# Side-chain substitutions in an antibody Fv against a pyridoxamine 5'-phosphate oxidase domain protein

An arginine, placed where a loop gives way to a helix, marked the site on this target, a pyridoxamine 5'-phosphate oxidase N-terminal domain-containing protein from unclassified Phycisphaerae. No experiments were involved; all structures and binding effects were computational predictions.

Target sequence: MSRHFGGSAELESRTELTKRLKTFFDRQRLAVLSTQKRNRPYASLVAFAVTDDFKSFVFATPRTTRKYANIMASSRAALLIDNRSNRASDFRKAMAVTAVGTVRELRKSPRNRLIRLYTDKHSHLKDFVKSPTCAVMCLEAETLHIVDRFQHVIELHLDR

Starting Fv: VH: QVQLVQSGAEVKKPGSSVKVSCKASGGLFITYVISWVRQAPGQGLEWMGGILPIRDKINYAQKFQGRVTITADESTSTAYMELSSLRSEDTAVYYCARYTTTDYAFEFWGQGTLVTVSS VL: DIVMTQSPDSLAVSLGERATINCKSSQSLEWDDDDEYAVAWYQQKPGQPPKLLIYWVDNRASGVPDRFSGSGSGTDFTLTISSLQAEDVAVYYCQQFLNGKFTFGQGTKVEIK

Computed backbone of the complex, before any changes:
């Protein structure tokens, strides 16, 4: 079941899309974080975790990074997650999701539920997350832009 | 926009069962917890249980364990609550309500379903 | 089960005056030694479903007037209406979530004195 533009395909139910997104997010570990400051864009890699409702995307960064400085200057950001294998079949099978929203820094608590979500997915990063030089951040997503199959685009608006 | 629409009022005899529906629109149905909260006349709110379909997770309040069954039909975006072995003290308004695992608070409520249990 | 006990059961307050409702839990509501408490407050008028006012102790829900605020930690939580308005006449409930389960306080009726 899929959605598209530029060709015909059977309609995917909202439940089927939601399950497919869940599986996708569970399997992917890295995202491209897009930030900007004074209209100067910057892209970088982060490990991510996401809540079951797809509203909160958690990532971590040293406070000394350009991505952190950009977020402090302007909290609007995006996370791009994909499953590309860099093969020709990606044009038919690969999926990418862009989460667009606003980033906030999470309070430093060793038992914060969003931080726990992150460290449960990335257990090898527990010491990094504990370091006082590390900021743990949450992108509160407003929309998801899903591209699957070449040029097939879905826009999913999330409830507040 | 999120809406929760419940089935209509019911009159039941003691010992029977009632099944109340809650149709959700807006949002991603299977990612939300649909809970059931009842309120007897002149009394407070009482949480009965909830279901999170994406994880196949169901929790029941201890008081209702064994008498309540909560289910969801993903294809119709509808949750159900069935209460068996009805007694007169089960006369109440039954609400469905929705929360997320980030807020743990019921922002959206159905209109309520009055269930009257009488001989 | 965690018991949530509200006080007072009813409260009469003059228009424009402060109303304070307390809610006490039978055990700490802290999440695994975090500084986080899943505590919410609701307003309910006759014939209507409850309306969310406050979640996570002190966050106002969308569209809720600034006169409503929440506070607390551990076992003790408070809802404050800084300047009572006529439309605030209602029953108010606190609610906790811990370990997969919710409980509500018994309710506090607020009236105009």
């Amino acid at each position: 079941m899929s959605r598209h533009f530029g060709g015909s395909a059977e309609l995917e139910s909202r439940t089927e899309l939601t399950k497919r997104l869940k599986t996708f997010f569970d399997r992917q570990r890295l995202a491209v974080l897009s930030t900007q400051k004074r209209n100067r864009p910057y892209a970088s890699l982060v490990a991510f975790a996401v809540t079951d409702d797809f509203k909160s995307f958690v990532f971590a960064t040293p406070r000394t990074t350009r991505k952190y400085a950009n977020i402090m200057a302007s909290s609007r950001a995006a996370l791009l997650i994909d499953n590309r294998s860099n093969r020709a079949s990606d044009f038919r099978k690969a999926m990418a999701v862009t989460a667009v929203g606003t980033v906030r820094e999470l309070r430093k608590s060793p038992r914060n539920r969003l931080i726990r979500l992150y460290t449960d997915k990335h257990s090898h990063l527990k010491d990094f997350v504990k370091s006082p030089t590390c900021a743990v951040m949450c992108l509160e997503a407003e929309t998801l832009h899903i591209v699957d199959r070449f040029q097939h685009v879905i826009e999913l608006h999330l409830d507040r | 926009q999120v809406q929760l629409v419940q089935s209509g009022a019911e009159v039941k005899k003691p010992g029977s069962s009632v099944k109340v529906s809650c149709k959700a629109s807006g949002g991603l149905f299977i990612t939300y917890v649909i809970s059931w909260v009842r309120q007897a006349p002149g009394q407070g709110l009482e949480w009965m249980g909830g279901i999170l379909p994406i994880r196949d997770k169901i929790n029941y309040a201890q008081k209702f364990q064994g008498r309540v069954t909560i289910t969801a039909d993903e294809s119709t975006s509808t949750a159900y609550m069935e209460l068996s072995s009805l007694r007169s003290e089960d006369t109440a308004v039954y609400y469905c309500a929705r929360y997320t695992t980030t807020d743990y608070a019921f922002e959206f409520w159905g209109q309520g379903t009055l269930v009257t249990v009488s001989s | 089960d965690i018991v949530m006990t509200q006080s007072p059961d009813s409260l009469a307050v003059s228009l424009g005056e402060r109303a304070t409702i307390n809610c006490k839990s039978s055990q700490s509501l802290e999440w695994d030694d975090d500084d986080e408490y899943a505590v919410a407050w609701y307003q309910q008028k006759p014939g209507q479903p409850p309306k969310l006012l406050i979640y996570w102790v002190d966050n106002r829900a969308s569209g809720v007037p600034d006169r409503f605020s929440g506070s607390g930690s551990g076992t003790d939580f408070t809802l404050t209406i800084s300047s009572l308005q006529a439309e605030d006449v209602a029953v108010y409930y606190c609610q906790q979530f811990l370990n997969g389960k919710f409980t509500f306080g018994q309710g506090t009726k607020v009236e105009i004195k």

Residues are numbered sequentially along each chain. That arginine, target R113, initially met both antibody chains. Light-chain aspartates paired with nearby target R116, while the heavy chain covered the target's R14–K22 helix, D52–D53 loop and D159. Each trial was compared with the best design so far, called the reference.

Trial 1. With heavy-chain T102->Q, affinity was predicted to decrease. This CDR-H3 threonine had packed against target T51 and made a backbone hydrogen bond to R113. The variant could not be placed reliably, perhaps because the longer glutamine fitted poorly there. The reference was kept.

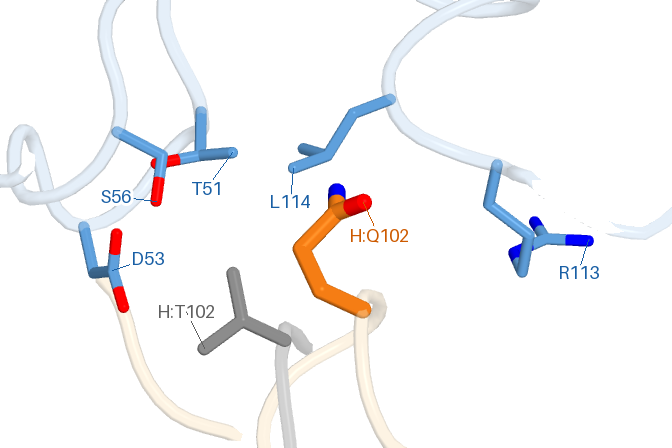
Heavy-chain T102->Q near target T51, R113 and L114, with the old side chain gray, the new one orange and target residues blue. In every panel, a dashed line is a polar contact in that particular model; the description keeps to bonds found in a majority of the models.

Trial 2. Following light-chain D33->N, predicted binding was reduced, and the substitution was dropped. The CDR-L1 aspartate had only grazed target R111, and the variant's pose was uncertain. Asparagine keeps the shape but removes the charge, so longer-range attraction to this arginine-rich patch may have mattered.

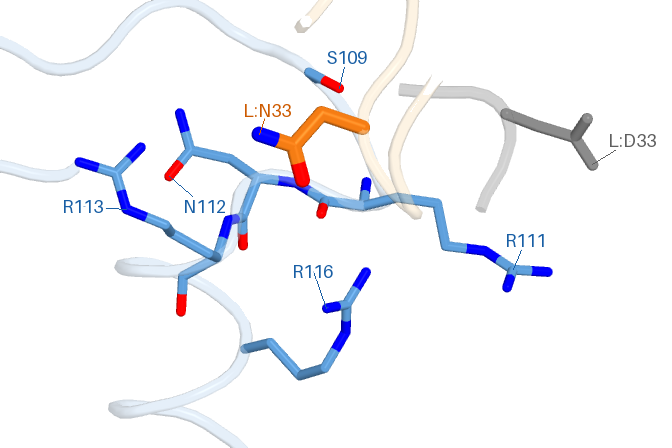
Light-chain D33->N laid onto the earlier design's pose, near target R111, R113 and R116.

Trial 3. The light-chain E36->A variant was modelled as likely tighter and became the reference. The CDR-L1 glutamate had packed against and hydrogen-bonded to target N112, whereas alanine only brushed P110, R111 and R113. Elsewhere, heavy-chain Y32 gained a hydrogen bond to target D53 and heavy-chain L28 reached T18, although light-chain W31 left R113. The smaller residue may have let the whole Fv settle better.

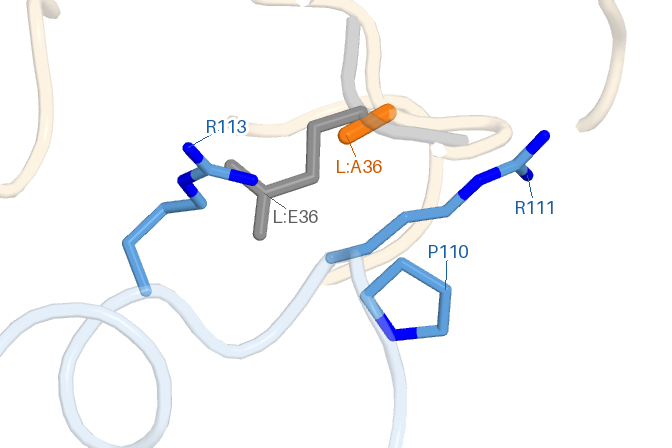
Light-chain E36->A near target P110, R111 and R113, with the old binder laid onto the new pose.

Trial 4. As for heavy-chain I30->T, computed binding suffered greatly, and isoleucine stayed. It had extended from CDR-H1 across target T15, T18 and K19, whose methyl and methylene groups offer a nonpolar surface. Smaller, more polar threonine probably covered this less well, although no dependable pose emerged.

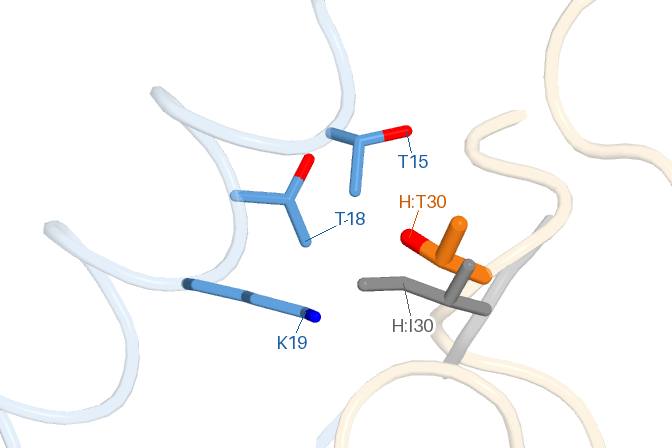
Heavy-chain I30->T beside target T15, T18 and K19.

Trial 5. Swapped into the reference, heavy-chain R98->Q severely impaired predicted binding and was discarded. The arginine, at the base of CDR-H3, had formed a salt bridge with target D159. Neutral glutamine cannot supply that charge pairing, a plausible reason why the variant found no convincing placement.

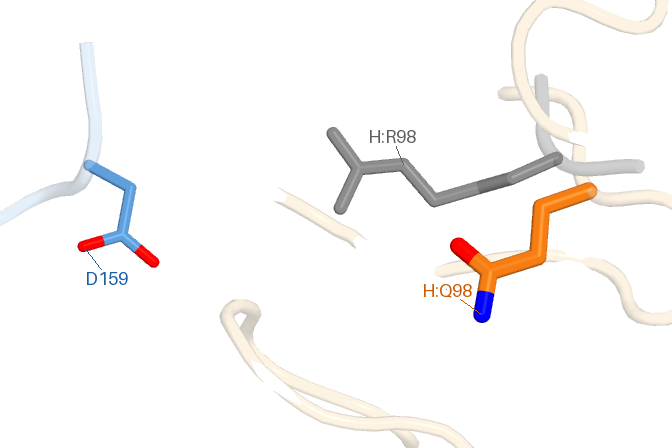
Heavy-chain R98->Q beside target D159.

Trial 6. With heavy-chain G27->D/I30->H, affinity was expected to fall sharply, so neither was retained. G27 had made a backbone hydrogen bond to target D159, where an added carboxylate could be repelled. Histidine replaced the aliphatic contact on the target's T15–K19 stretch with a polar ring. The pose was unresolved, and either substitution could have been responsible.

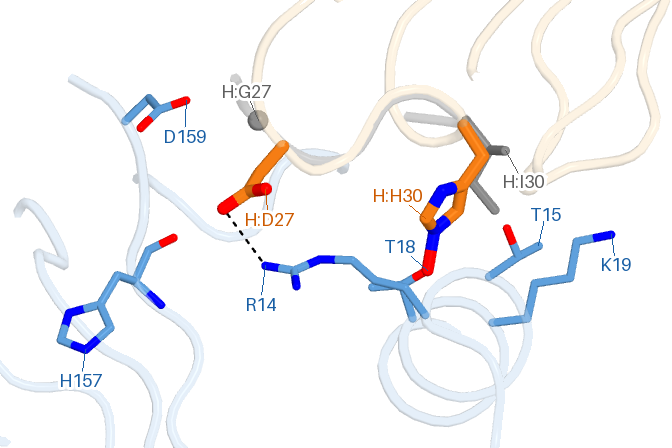
Heavy-chain G27->D/I30->H near target T15, T18, K19 and D159.

Trial 7. Following heavy-chain R55->E/light-chain Y37->R, modelled binding was greatly reduced, and the reference stood. Heavy-chain R55 had lain near the like-charged target K22 but formed a salt bridge with D52; light-chain Y37 had packed against target R111. The substitutions could have put acid beside acid and arginine beside arginine, but no reliable pose showed either.

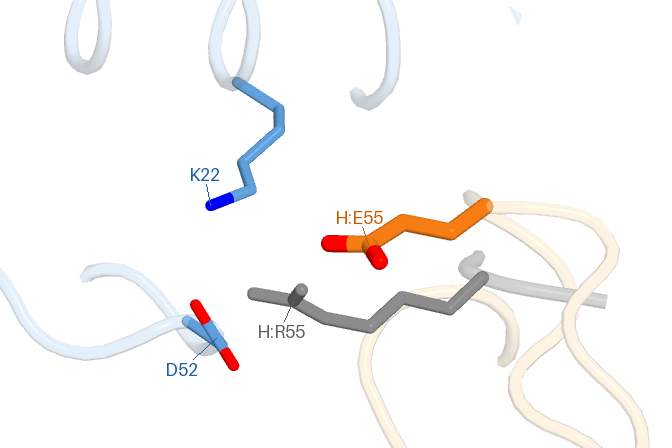
Heavy-chain R55->E between target K22 and D52.

Trial 8. The heavy-chain Y32->P variant was predicted to be far looser and was set aside. This CDR-H1 tyrosine had packed against target D53 and hydrogen-bonded to it. Proline lacks both the aromatic ring and the hydroxyl, and might also have distorted the loop. Its placement remained uncertain.

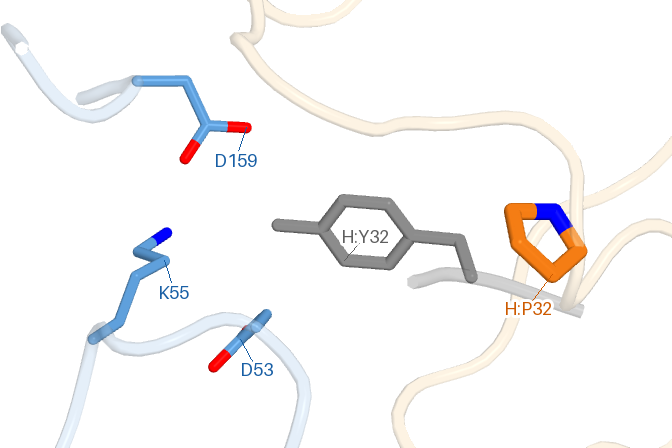
Heavy-chain Y32->P laid onto the earlier design's pose, near target D53, K55 and D159.

Trial 9. In the case of heavy-chain T102->K/light-chain Y37->H, computed binding suffered badly, and both were dropped. The threonine had by then rested against target R113 and L114, and the tyrosine against R111. No trustworthy pose resulted. Like glutamine earlier, lysine may have been too long, and it brought positive charge toward R113, but the histidine could also have contributed.

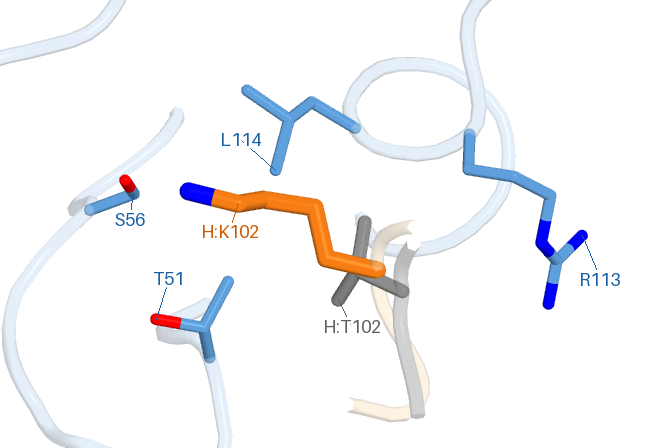
Heavy-chain T102->K near target T51, R113 and L114.

Trial 10. Introduced together, heavy-chain T31->I/R98->Y greatly weakened predicted binding and were not kept. T31 had packed against target D52 and D53, and R98 had paired with D159. The variant lacked a credible pose. Since replacing R98 alone had already been costly, this result said little about isoleucine at position 31.

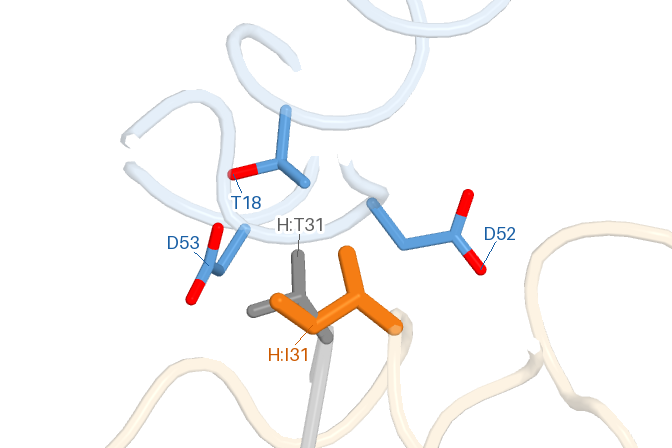
Heavy-chain T31->I near target T18, D52 and D53.

Trial 11. With light-chain V57->A/D58->S, affinity was expected to decrease, leaving the reference unchanged. In CDR-L2, valine had packed against target R111 and aspartate had formed salt bridges with R107 and R111. Neither smaller, neutral replacement held a steady contact. The Fv shifted, and a new salt bridge from heavy-chain D103 to target R160 apparently did not offset these losses and that of the heavy-chain Y32 contact with D53.

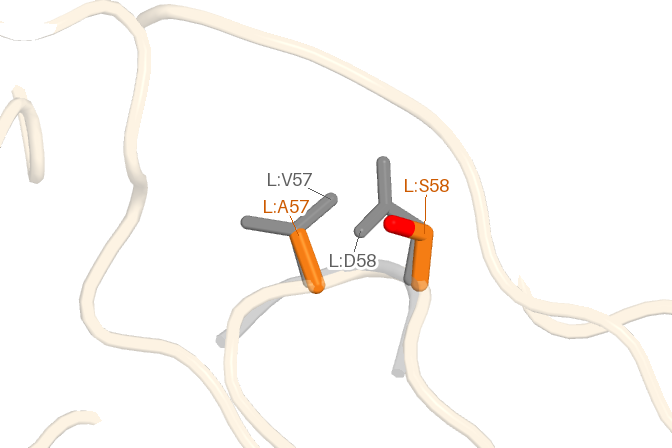
Light-chain V57->A/D58->S with the old binder laid onto the new pose and no target residue close enough to be drawn.

Trial 12. Following heavy-chain T100->I, predicted binding was enhanced, and the variant became the reference. The CDR-H3 threonine had scarcely reached target D53, whereas isoleucine packed against T51 and D53, suggesting that it filled spare room. Heavy-chain I54 also gained packing on target T18 and K19, although the light chain lost salt bridges to R107 and R113.

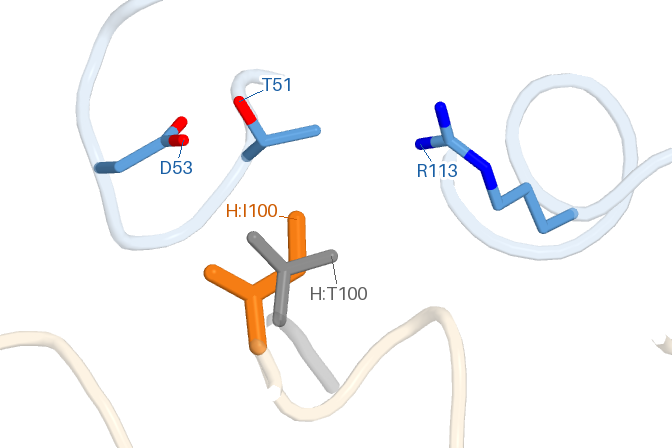
Heavy-chain T100->I near target T51, D53 and R113.

Trial 13. The light-chain N59->F variant was computed to be likely tighter and was carried forward. The CDR-L2 asparagine had hydrogen-bonded to the backbone of target R111; phenylalanine instead packed against R107, R111 and N112. Aromatic rings associate well with arginine side chains, which may explain the gain. Light-chain D58 recovered its salt bridge to R107, while some heavy-chain packing was lost.

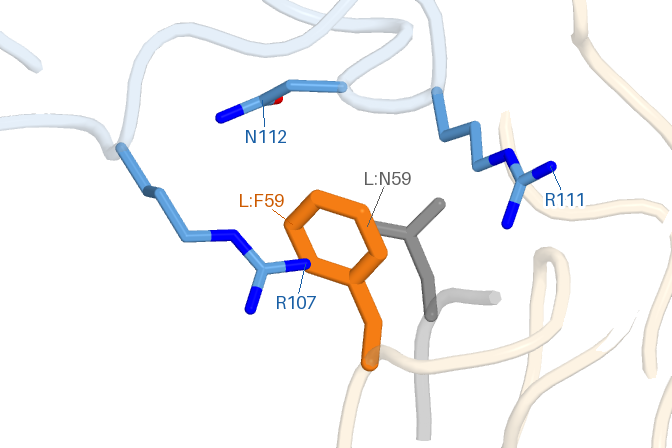
Light-chain N59->F among target R107, R111 and N112.

Trial 14. As for light-chain D34->M/F59->V, modelled binding suffered greatly, and the reference was retained. In that reference's model, D34 had formed salt bridges with target R113 and R116; methionine merely packed against R116. Valine kept none of phenylalanine's contacts, and light-chain Y37 and D58 lost their hold on R111 and R107, respectively. Lost charge and lost ring surface could both have contributed.

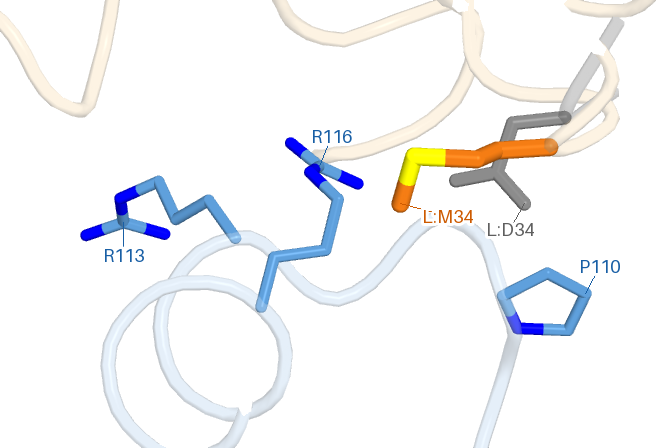
Light-chain D34->M near target P110, R113 and R116.

Trial 15. Swapped into the reference, heavy-chain T31->V/light-chain Y55->L boosted predicted binding, and both were kept. Valine, similar in shape to threonine, preserved the packing on target D52 and D53. Leucine, in the framework, packed against target R113, where tyrosine had made no steady contact. Heavy-chain D103 gained a salt bridge to R113, while light-chain D58 lost its bridge to R111. The changes around R113 offered a possible explanation, but neither substitution was tested alone.

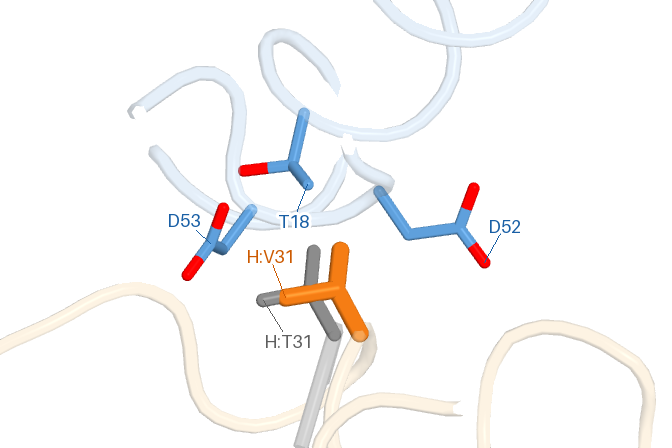
Heavy-chain T31->V near target T18, D52 and D53.

The best design carried heavy-chain T31->V/T100->I and light-chain E36->A/Y55->L/N59->F. It had a confidently modelled interface and was predicted to bind far better than the starting Fv.

Final Fv: VH: QVQLVQSGAEVKKPGSSVKVSCKASGGLFIVYVISWVRQAPGQGLEWMGGILPIRDKINYAQKFQGRVTITADESTSTAYMELSSLRSEDTAVYYCARYITTDYAFEFWGQGTLVTVSS VL: DIVMTQSPDSLAVSLGERATINCKSSQSLEWDDDDAYAVAWYQQKPGQPPKLLILWVDFRASGVPDRFSGSGSGTDFTLTISSLQAEDVAVYYCQQFLNGKFTFGQGTKVEIK

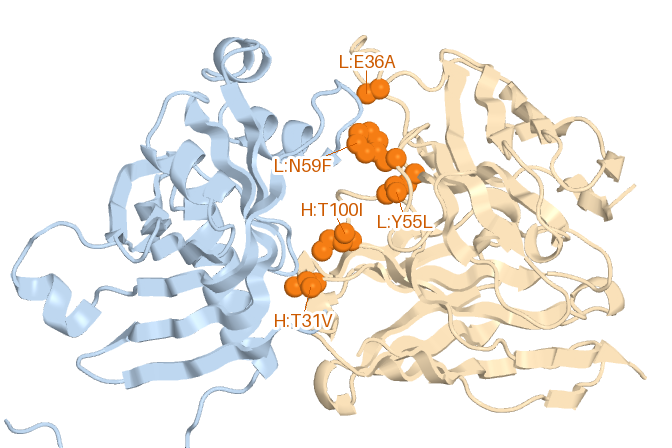
The final complex, with the target pale blue, the binder pale orange and side chains that differ from the start as orange spheres.

For this target, the predictions favored combining carboxylates with aromatic or aliphatic packing around target R107, R111, R113 and R116. Light-chain D32, D34, D35 and D58 and heavy-chain D103 supplied the charge, while light-chain Y37, L55, W56, V57 and F59 supplied the packing. Acid was not preferred everywhere, since light-chain position 36 did better with alanine.

On the heavy chain, the predictions favored isoleucine at 30 against the target's T15–K19 stretch, tyrosine at 32 and isoleucine at 100 against target D53, and compact threonine at 102. They also favored arginine at 98, although its salt bridge to target D159 was absent from the final model. The substitutions to avoid were polar residues at heavy-chain 30, proline at 32, neutral residues at 98 and long side chains at 102, along with neutralizing light-chain D33 and, on evidence from paired substitutions only, D34 or D58.